The target is a large polyvalent protein associated domain-containing protein from Clostridia, possibly a single domain of it: MKIKNSQIVNFINGVMNLKEKKLPIKLGYAITRNIKIMDPVATSYEEERYKILGKYAEKDDSGKFKVEDGSYIISDISGYEREMEELLEIENEMQLHTVTFDEIEKCDLEQFDALSVQDITLLDMMLE

The starting antibody Fv, with its heavy chain (HC) and light chain (LC) each numbered sequentially: VH: QVQLVQSGAEVKKPGASVKVSCKASGYTSALSFTNWMRQAPGQGLEWMGWIYPFQGQITYADKFQGRVTFTLDTSISTAYMELSRLRSDDTAVYYCARDYLWDPEDVYWGQGTLVTVSS VL: DVVMTQSPLSLPVTLGQPASISCRSSQSLVNIVGEDDLHWYLQKPGQSPQLLIYLASKRESGVPDRFSGSGSGTDFTLKISRVEAEDVGVYYCMQDLSLPYTFGQGTKLEIK

Computed backbone of the complex, before any changes:
């Protein structure tokens, strides 16, 4: 299946919110394995993101990116945003582990933690 | 395997800042966390927070919020911890440790950096 | 914050005898795949901490088989079947399920 970098970013960020939740074991294993499948692409994405940032972010005398109020200083915001959009739209071929909707519905059982609307949306890409 | 090499020991006066580096060698992933811990002489281990290169995410333990800064230079695979407004009770060995998103098997520790704060 | 409570805090042991260290967490450490995010470290005198046991019961590579971990949920145990002189140091349990990550107070093992 073809997965955009933006979908990978959303998935990796979203699963951070699931770490403390009690989930059905099949769902938990599928998420863990999909993180590993996505890892090489996520790592390549971050390398490219840092290259783009290096083109546009101001640097101090030591070559480190300047930070003001927790943000990098970027003068050509339009150029930065265009390159980032191009990067996020890149598609990657990969095969994810999937779960059935029944497996996701098990999260409504008392022994498991309920999923938010955002959690359910996140898991849609892993749905059979 | 990943090896973590930290910067050397430092002696600082109260009110100063210190910056400790932690360089990773070998294979690295954007999904790897760099944790910072400290251990005062004769005391236990205390977690200070982590930095996570994926999207530049950082978490500071509440006790250090406002005094500690984590940074990361991915081009040289080096993480930094800076602690400001040093006090004598900040004297400790500071450790970095790397682990992986949802995979506790891959844990590596640096050798430690002694920071001594004295007048 | 998850509180990690170790017992005993001081453990004098005769060479060749078994040793046992308890760790209790203030809440369940069971993770998303049904394993326990509880780890045991040994800090030998003058050294950085080294991982002994991860996920409550799994030995790290290079750790002798006289070390074993057991328990689940909130109650965990590290056992040394026969204590050797090289086992001297401070043992810590640590959880990394919930932020902030927390350590037990440490158990100082020494040869009596």
């Amino acid at each position: 299946m073809k997965i955009k970098n933006s979908q990978i970013v959303n998935f990796i960020n979203g699963v951070m919110n699931l770490k403390e939740k009690k989930l059905p074991i099949k769902l938990g294993y599928a998420i863990t394995r999909n993180i590993k499948i996505m890892d090489p692409v996520a790592t390549s994405y971050e390398e490219e993101r840092y290259k783009i940032l290096g083109k546009y972010a101001e640097k101090d005398d030591s070559g480190k990116f300047k930070v003001e109020d927790g943000s990098y200083i970027i003068s050509d915001i339009s150029g930065y945003e265009r390159e980032m959009e191009e990067l996020l739209e890149i598609e990657n071929e990969m095969q994810l582990h999937t779960v059935t909707f029944d497996e996701i519905e098990k999260c409504d059982l008392e022994q498991f933690d309920a999923l938010s609307v955002q959690d359910i949306t996140l898991l849609d890409m892993m749905l059979e | 395997q990943v090896q973590l090499v930290q910067s050397g020991a430092e002696v600082k006066k109260p009110g100063a800042s210190v910056k400790v580096s932690c360089k990773a060698s070998g294979y690295t992933s954007a999904l790897s966390f760099t944790n910072w811990m400290r251990q005062a002489p004769g005391q236990g281990l205390e977690w200070m927070g982590w930095i996570y290169p994926f999207q530049g995410q950082i978490t500071y333990a509440d006790k250090f919020q406002g005094r500690v800064t984590f940074t990361l230079d991915t081009s040289i695979s080096t993480a930094y911890m800076e602690l400001s407004r040093l006090r004598s009770d900040d004297t400790a060995v500071y450790y970095c440790a790397r682990d992986y998103l949802w995979d506790p098997e891959d844990v590596y520790w640096g050798q430690g950096t002694l920071v001594t704060v004295s007048s | 914050d998850v509180v990690m409570t170790q017992s005993p805090l001081s453990l004098p042991v005769t060479l060749g005898q078994p040793a046992s260290i308890s760790c209790r967490s203030s809440q369940s450490l069971v993770n998303i795949v049904g394993e326990d995010d509880l780890h045991w470290y040994l800090q030998k005198p003058g050294q950085s901490p080294q991982l002994l046991i991860y996920l409550a019961s799994k030995r790290e590579s290079g750790v002798p088989d006289r070390f074993s971990g057991s328990g689940s949920g909130t109650d965990f145990t590290l056992k040394i079947s026969r204590v050797e002189a090289e086992d001297v140091g401070v043992y810590y349990c640590m959880q990394d399920l919930s932020l902030p990550y927390t350590f037990g107070q440490g158990t100082k093992l020494e040869i009596k």

All structures and changes in binding described here are computer predictions, not laboratory measurements.

With the starting design as the reference, what do HC F54L, L101M and W102G do together?

Computed binding goes down sharply. In CDR-H3, Trp102 lies against target Val15, Leu18, Lys19, Ile31, Thr32 and Ile35, whereas glycine holds no lasting contact. HC Met101 adds target Ile12 and Met16, and HC Leu54 trades target Ala42 and Glu46 for Tyr45. Removing the side chain at 102 may be the main cost, but this trial does not isolate it.

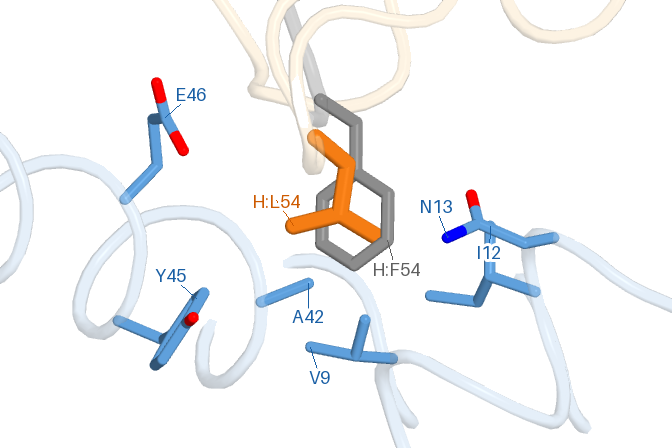
HC F54L (old side chain gray, new orange) with target Val9, Ile12, Asn13, Ala42, Tyr45 and Glu46 (blue). Only one of the repeated predictions is pictured each time, with dashes for its possible hydrogen bonds; some don't hold up in repeat predictions, and the text doesn't count them.

How does HC F33I, in CDR-H1, fare?

It is expected to hurt. Phe33 rests on target Met16, a contact isoleucine does not maintain, probably because it lacks the ring's reach.

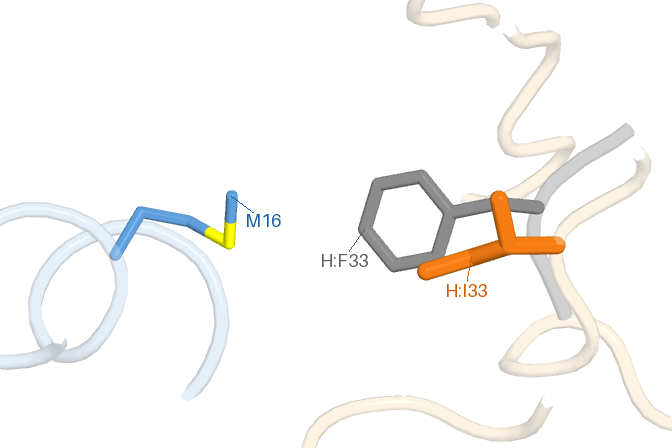
HC F33I beside target Met16.

What follows from combining HC L31W and D103E with LC S98N?

The set is predicted to be strongly deleterious. In the reference, HC Leu31 meets target Ile12 and Asp39, HC Asp103 forms a salt bridge with target Lys36, and LC Ser98 grazes target Glu20. The edited antibody cannot be placed reliably, so no new contacts reveal which edit is responsible.

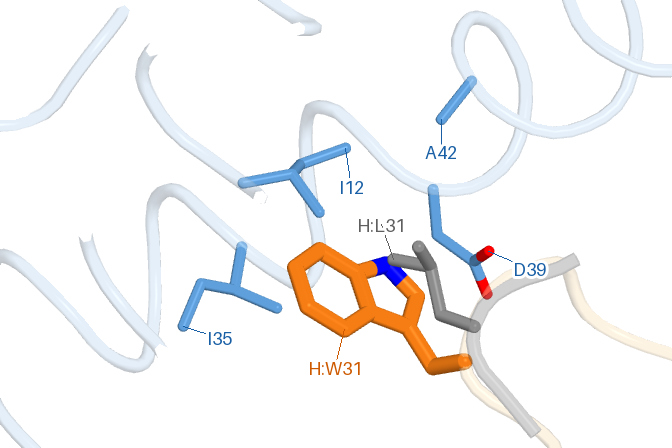
HC L31W with target Ile12, Ile35, Asp39 and Ala42.

Does LC S98K, in CDR-L3, make a difference?

It is predicted to be neutral and is not kept. Lysine lies against target Glu20, which serine only brushes, but the opposite charges form no salt bridge.

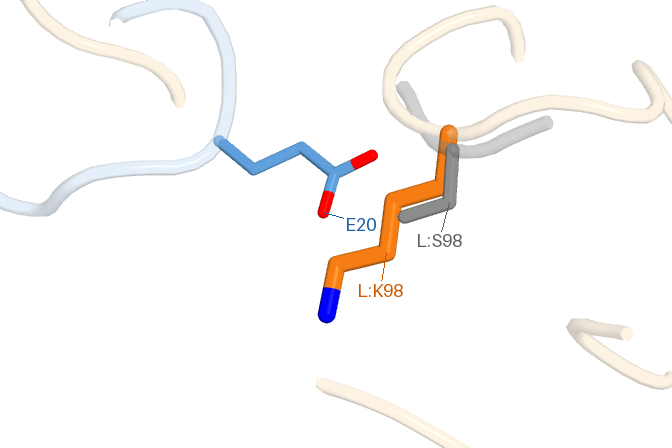
LC S98K beside target Glu20.

What about HC P53R, in CDR-H2?

The modelled interface improves, and this design becomes the reference. Proline skims target Glu46 and Arg49, while arginine skims Glu46 and Glu47, an acidic patch that may suit its positive charge. Its neighbours also gain: HC Tyr52 reaches target Met16, HC Phe54 meets target Tyr45, and HC Gln55 hydrogen-bonds to target Asn13. Meanwhile, HC Tyr100 loses target Asp39.

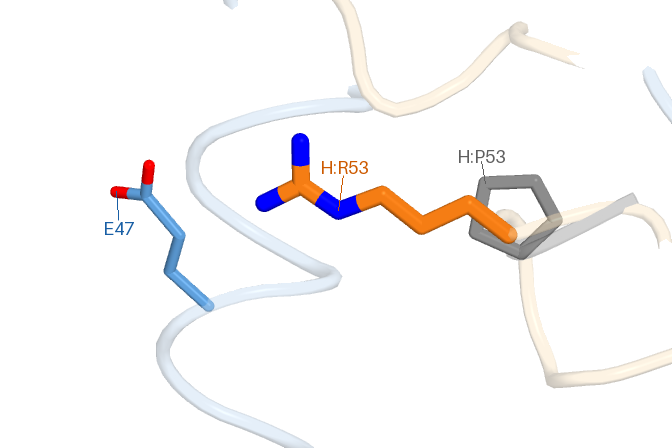
HC P53R beside target Glu47.

How does the design respond to HC F54L, Q55E and W102F?

Computed binding goes up, and all three edits join the reference. HC Glu55 hydrogen-bonds to target Tyr45 instead of Asn13 and stays against target Arg49, whose charge plausibly favors an acid. The smaller HC Leu54 retains target Ile12 and Tyr45, and HC Phe102 retains target Val15, Lys19, Thr32 and Ile35. Framework residue HC Asp73 also gains a hydrogen bond to target Tyr50. No single edit can take the credit.

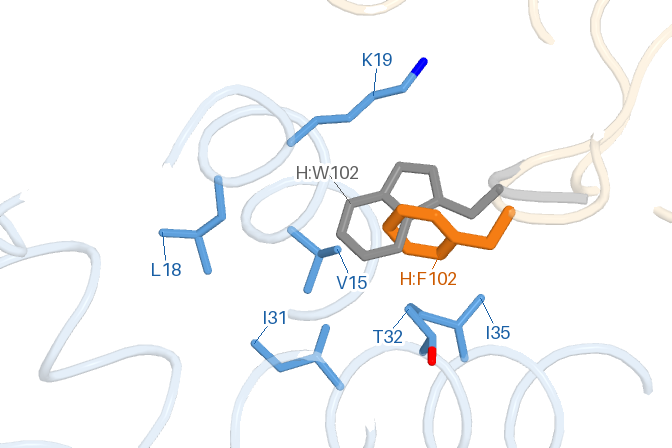
HC W102F with target Val15, Leu18, Lys19, Ile31, Thr32 and Ile35.

What does HC L101M do on its own?

Computed binding hardly moves, so leucine stays. The longer, flexible methionine keeps target Ile35 and adds Ile12 and Met16, showing that extra contact need not bring a predicted gain.

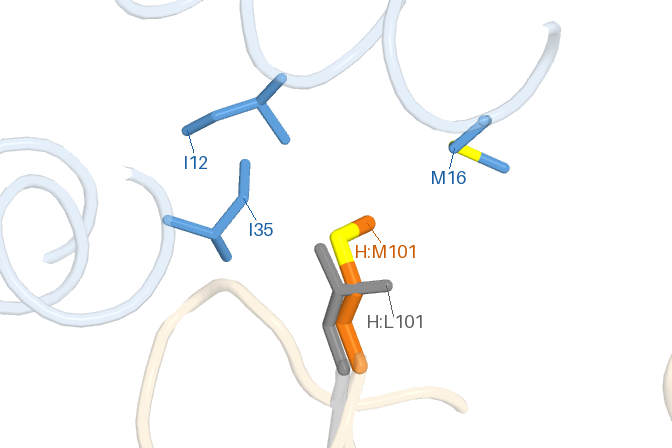
HC L101M with target Ile12, Met16 and Ile35.

What is the effect of HC Q57K, in CDR-H2?

The edit is expected neither to help nor to hurt, and is set aside. Glutamine's hydrogen bond to target Asn13 gives way to simple packing, suggesting that this bond is replaceable.

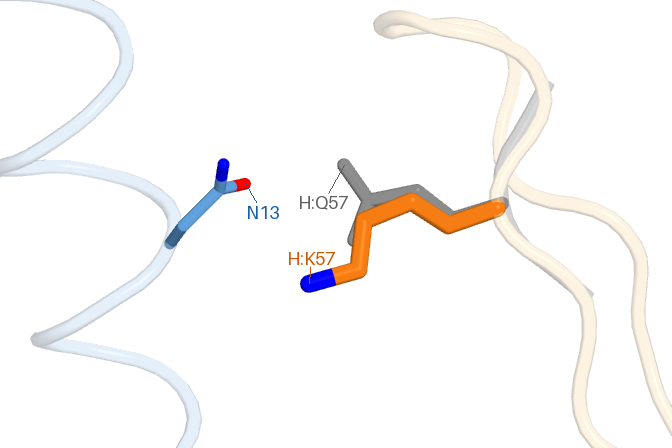
HC Q57K beside target Asn13.

How do HC Y52I and G56D fare alongside LC I32F?

Together they are predicted to be neutral, leaving the reference unchanged. HC Asp56 gains a salt bridge to target Arg49 and a hydrogen bond to target Tyr72. In CDR-L1, Phe32 trades target Thr32 for Ile31 and bonds backbone to backbone with target Lys19. HC Ile52, however, nearly loses the contact tyrosine makes with target Met16, which may offset the gains.

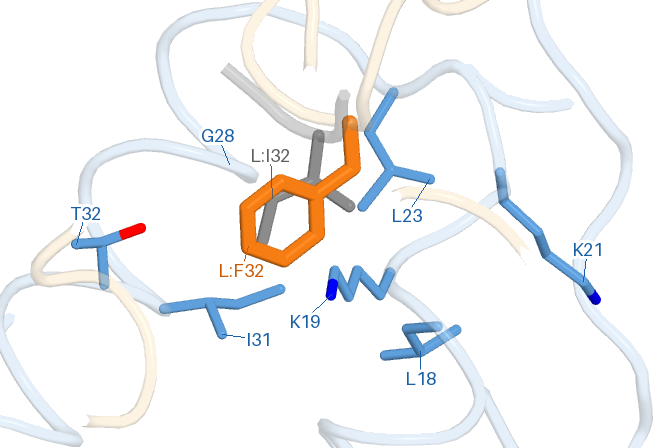
LC I32F with target Leu18, Lys19, Lys21, Leu23, Gly28, Ile31 and Thr32.

And LC I32G, at the same CDR-L1 position?

The modelled interface deteriorates. Isoleucine sits against target Lys19, Leu23 and Thr32, while glycine offers only a backbone hydrogen bond with Leu23. That bond apparently cannot replace a nonpolar side chain covering this surface.

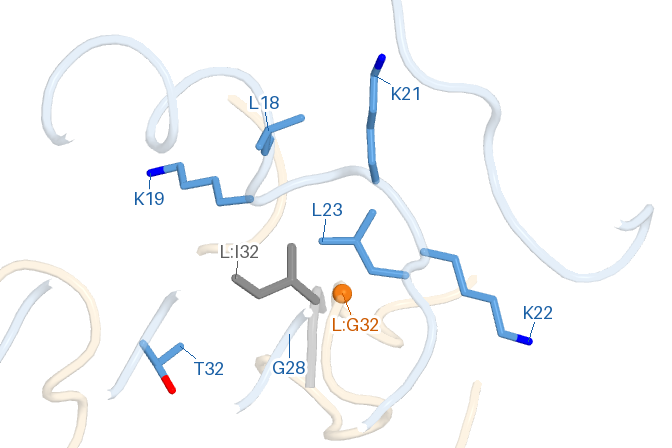
LC I32G with target Leu18, Lys19, Lys21, Lys22, Leu23, Gly28 and Thr32.

What happens with HC A30K and L31M plus LC L97Y?

Computed binding falls steeply. In the reference, HC Ala30 nestles against target Thr43 and Glu46, with a backbone hydrogen bond to Thr43. HC Leu31 touches target Ile12 and Asp39, and LC Leu97 touches target Glu20. The variant has no dependable bound arrangement to inspect. Like the earlier trial with that problem, it alters HC Leu31, which hints at a tight fit around CDR-H1 without proving it.

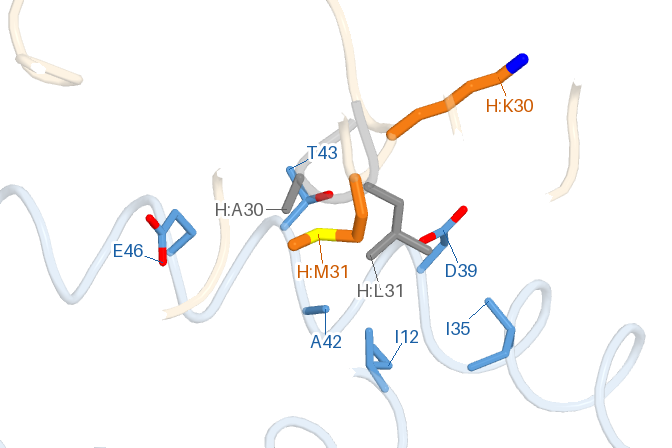
HC L31M and A30K with target Ile12, Ile35, Asp39, Ala42, Thr43 and Glu46.

Where do HC R53T and E55Y with LC N31W lead?

They are expected to hurt badly. HC Tyr55 moves to target Val9 and Asn13, giving up glutamate's contacts with target Tyr45, Glu46 and Arg49, and HC Thr53 removes the positive charge near the acidic patch. LC Trp31 gains hydrogen bonds to the target backbone, but its neighbours lose target Lys19, Gly28 and Thr32. The CDR-H2 losses are a plausible cause, though the edits cannot be separated.

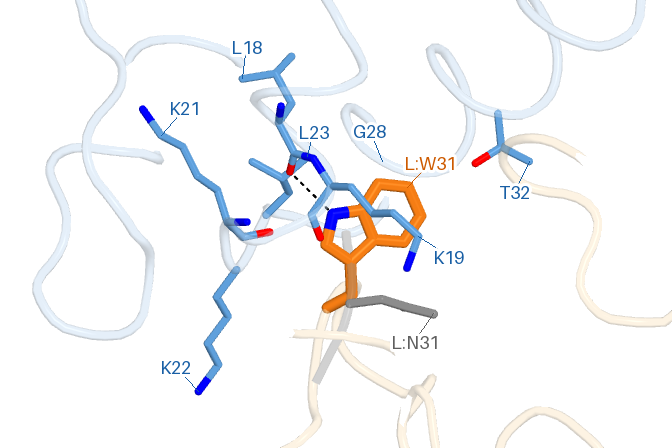
LC N31W with target Leu18, Lys19, Lys21, Lys22, Leu23, Gly28 and Thr32.

What if LC I32F comes with HC Y52F and G56S?

This combination is predicted to be beneficial and becomes the reference. HC Phe52 keeps target Met16 and adds Ile12, while HC Ser56, like glycine, only grazes target Arg49. LC Phe32 keeps target Lys19, Leu23 and Thr32, adding Ile31 and a backbone hydrogen bond with Lys19. Since I32F also appears in a neutral trial, its partners seem to matter, perhaps because a ring at HC 52 suits the nonpolar patch.

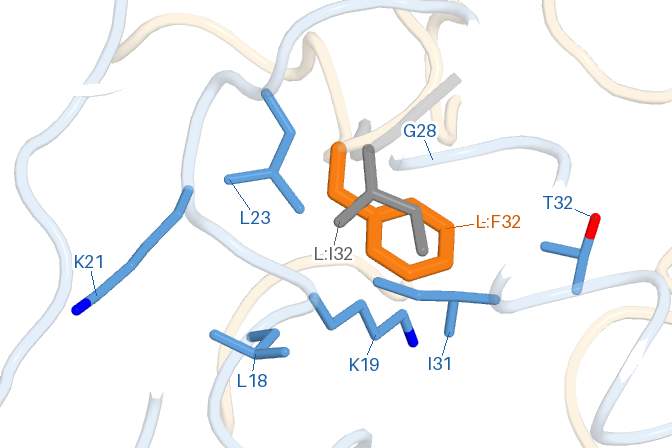
LC I32F with target Leu18, Lys19, Lys21, Leu23, Gly28, Ile31 and Thr32.

How does CDR-H3 respond to HC F102D?

The modelled interface is about as good as before, and phenylalanine stays. Aspartate loses target Val15 and Thr32, keeps Ile35, and gains a backbone hydrogen bond to Lys36 while sitting near the like-charged Asp39. These contacts do not readily explain the tolerance, but a ring here is evidently dispensable in this reference.

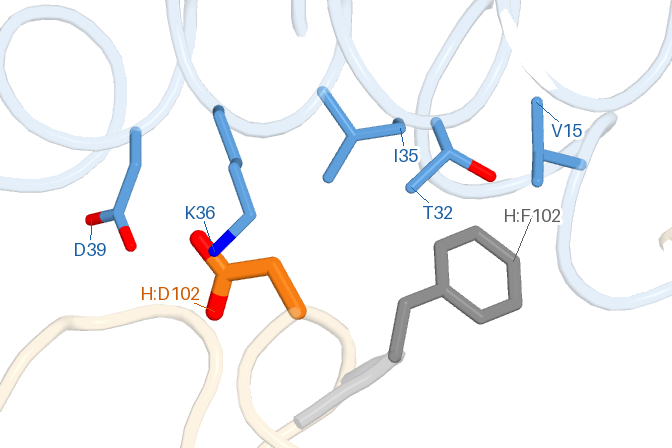
HC F102D with target Val15, Thr32, Ile35, Lys36 and Asp39.

What comes of HC L101I with LC L97S and Y101E?

Computed binding stays roughly level, and the edits are not kept. HC Ile101 holds target Met16 but loses Ile35. LC Ser97 gives up most of leucine's contact with target Lys19 and Glu20, and LC Glu101 loses tyrosine's faint touch on Lys19. These CDR-L3 side chains may therefore contribute little.

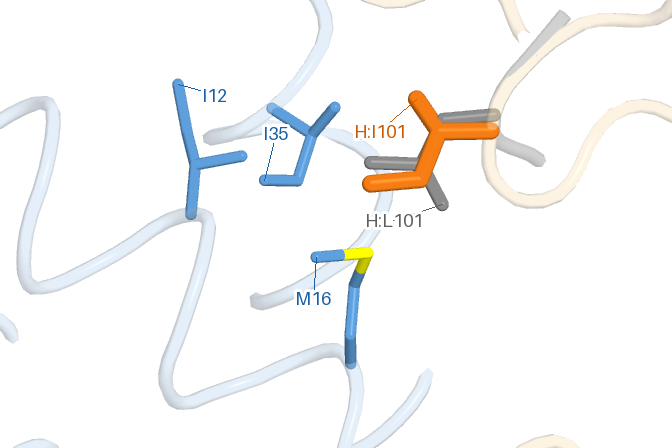
HC L101I with target Ile12, Met16 and Ile35.

The best design, predicted to bind far better than the start and with a confidently modelled interface, carries HC Y52F, P53R, F54L, Q55E, G56S and W102F plus LC I32F: VH: QVQLVQSGAEVKKPGASVKVSCKASGYTSALSFTNWMRQAPGQGLEWMGWIFRLESQITYADKFQGRVTFTLDTSISTAYMELSRLRSDDTAVYYCARDYLFDPEDVYWGQGTLVTVSS VL: DVVMTQSPLSLPVTLGQPASISCRSSQSLVNFVGEDDLHWYLQKPGQSPQLLIYLASKRESGVPDRFSGSGSGTDFTLKISRVEAEDVGVYYCMQDLSLPYTFGQGTKLEIK

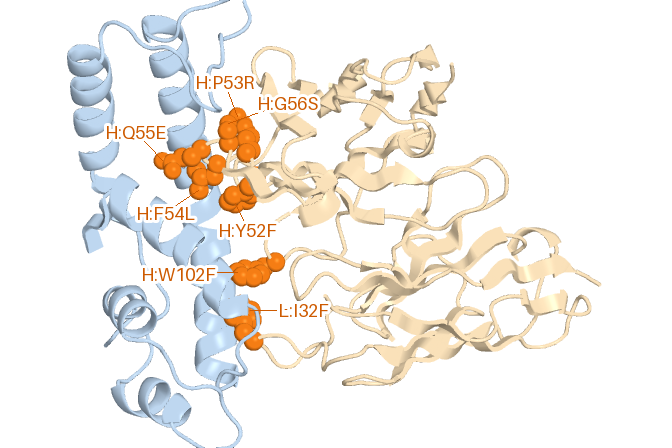
The final complex, with the target pale blue, the binder pale orange and the side chains that differ from the start as orange spheres.

Against this target, the predictions favor nonpolar cover for its helices: rings at HC 33 and 52 over target Met16, leucine at HC 54 against target Ile12 and Tyr45, and a bulky hydrophobic residue at LC 32 by target Leu23 and Ile31. They also favor complementary charge in CDR-H2, with Arg53 near target Glu46 and Glu47, and Glu55 by target Tyr45 and Arg49. Of the edits kept, only P53R is shown to help on its own.

HC 57, 101 and 102 and LC 98 accept some variation. The predictions argue against isoleucine at HC 33 and glycine at LC 32. Less certainly, because the evidence comes from combined edits, they disfavor glycine at HC 102, changes to HC Ala30 and Leu31, and removal of the charges at HC 53 and 55.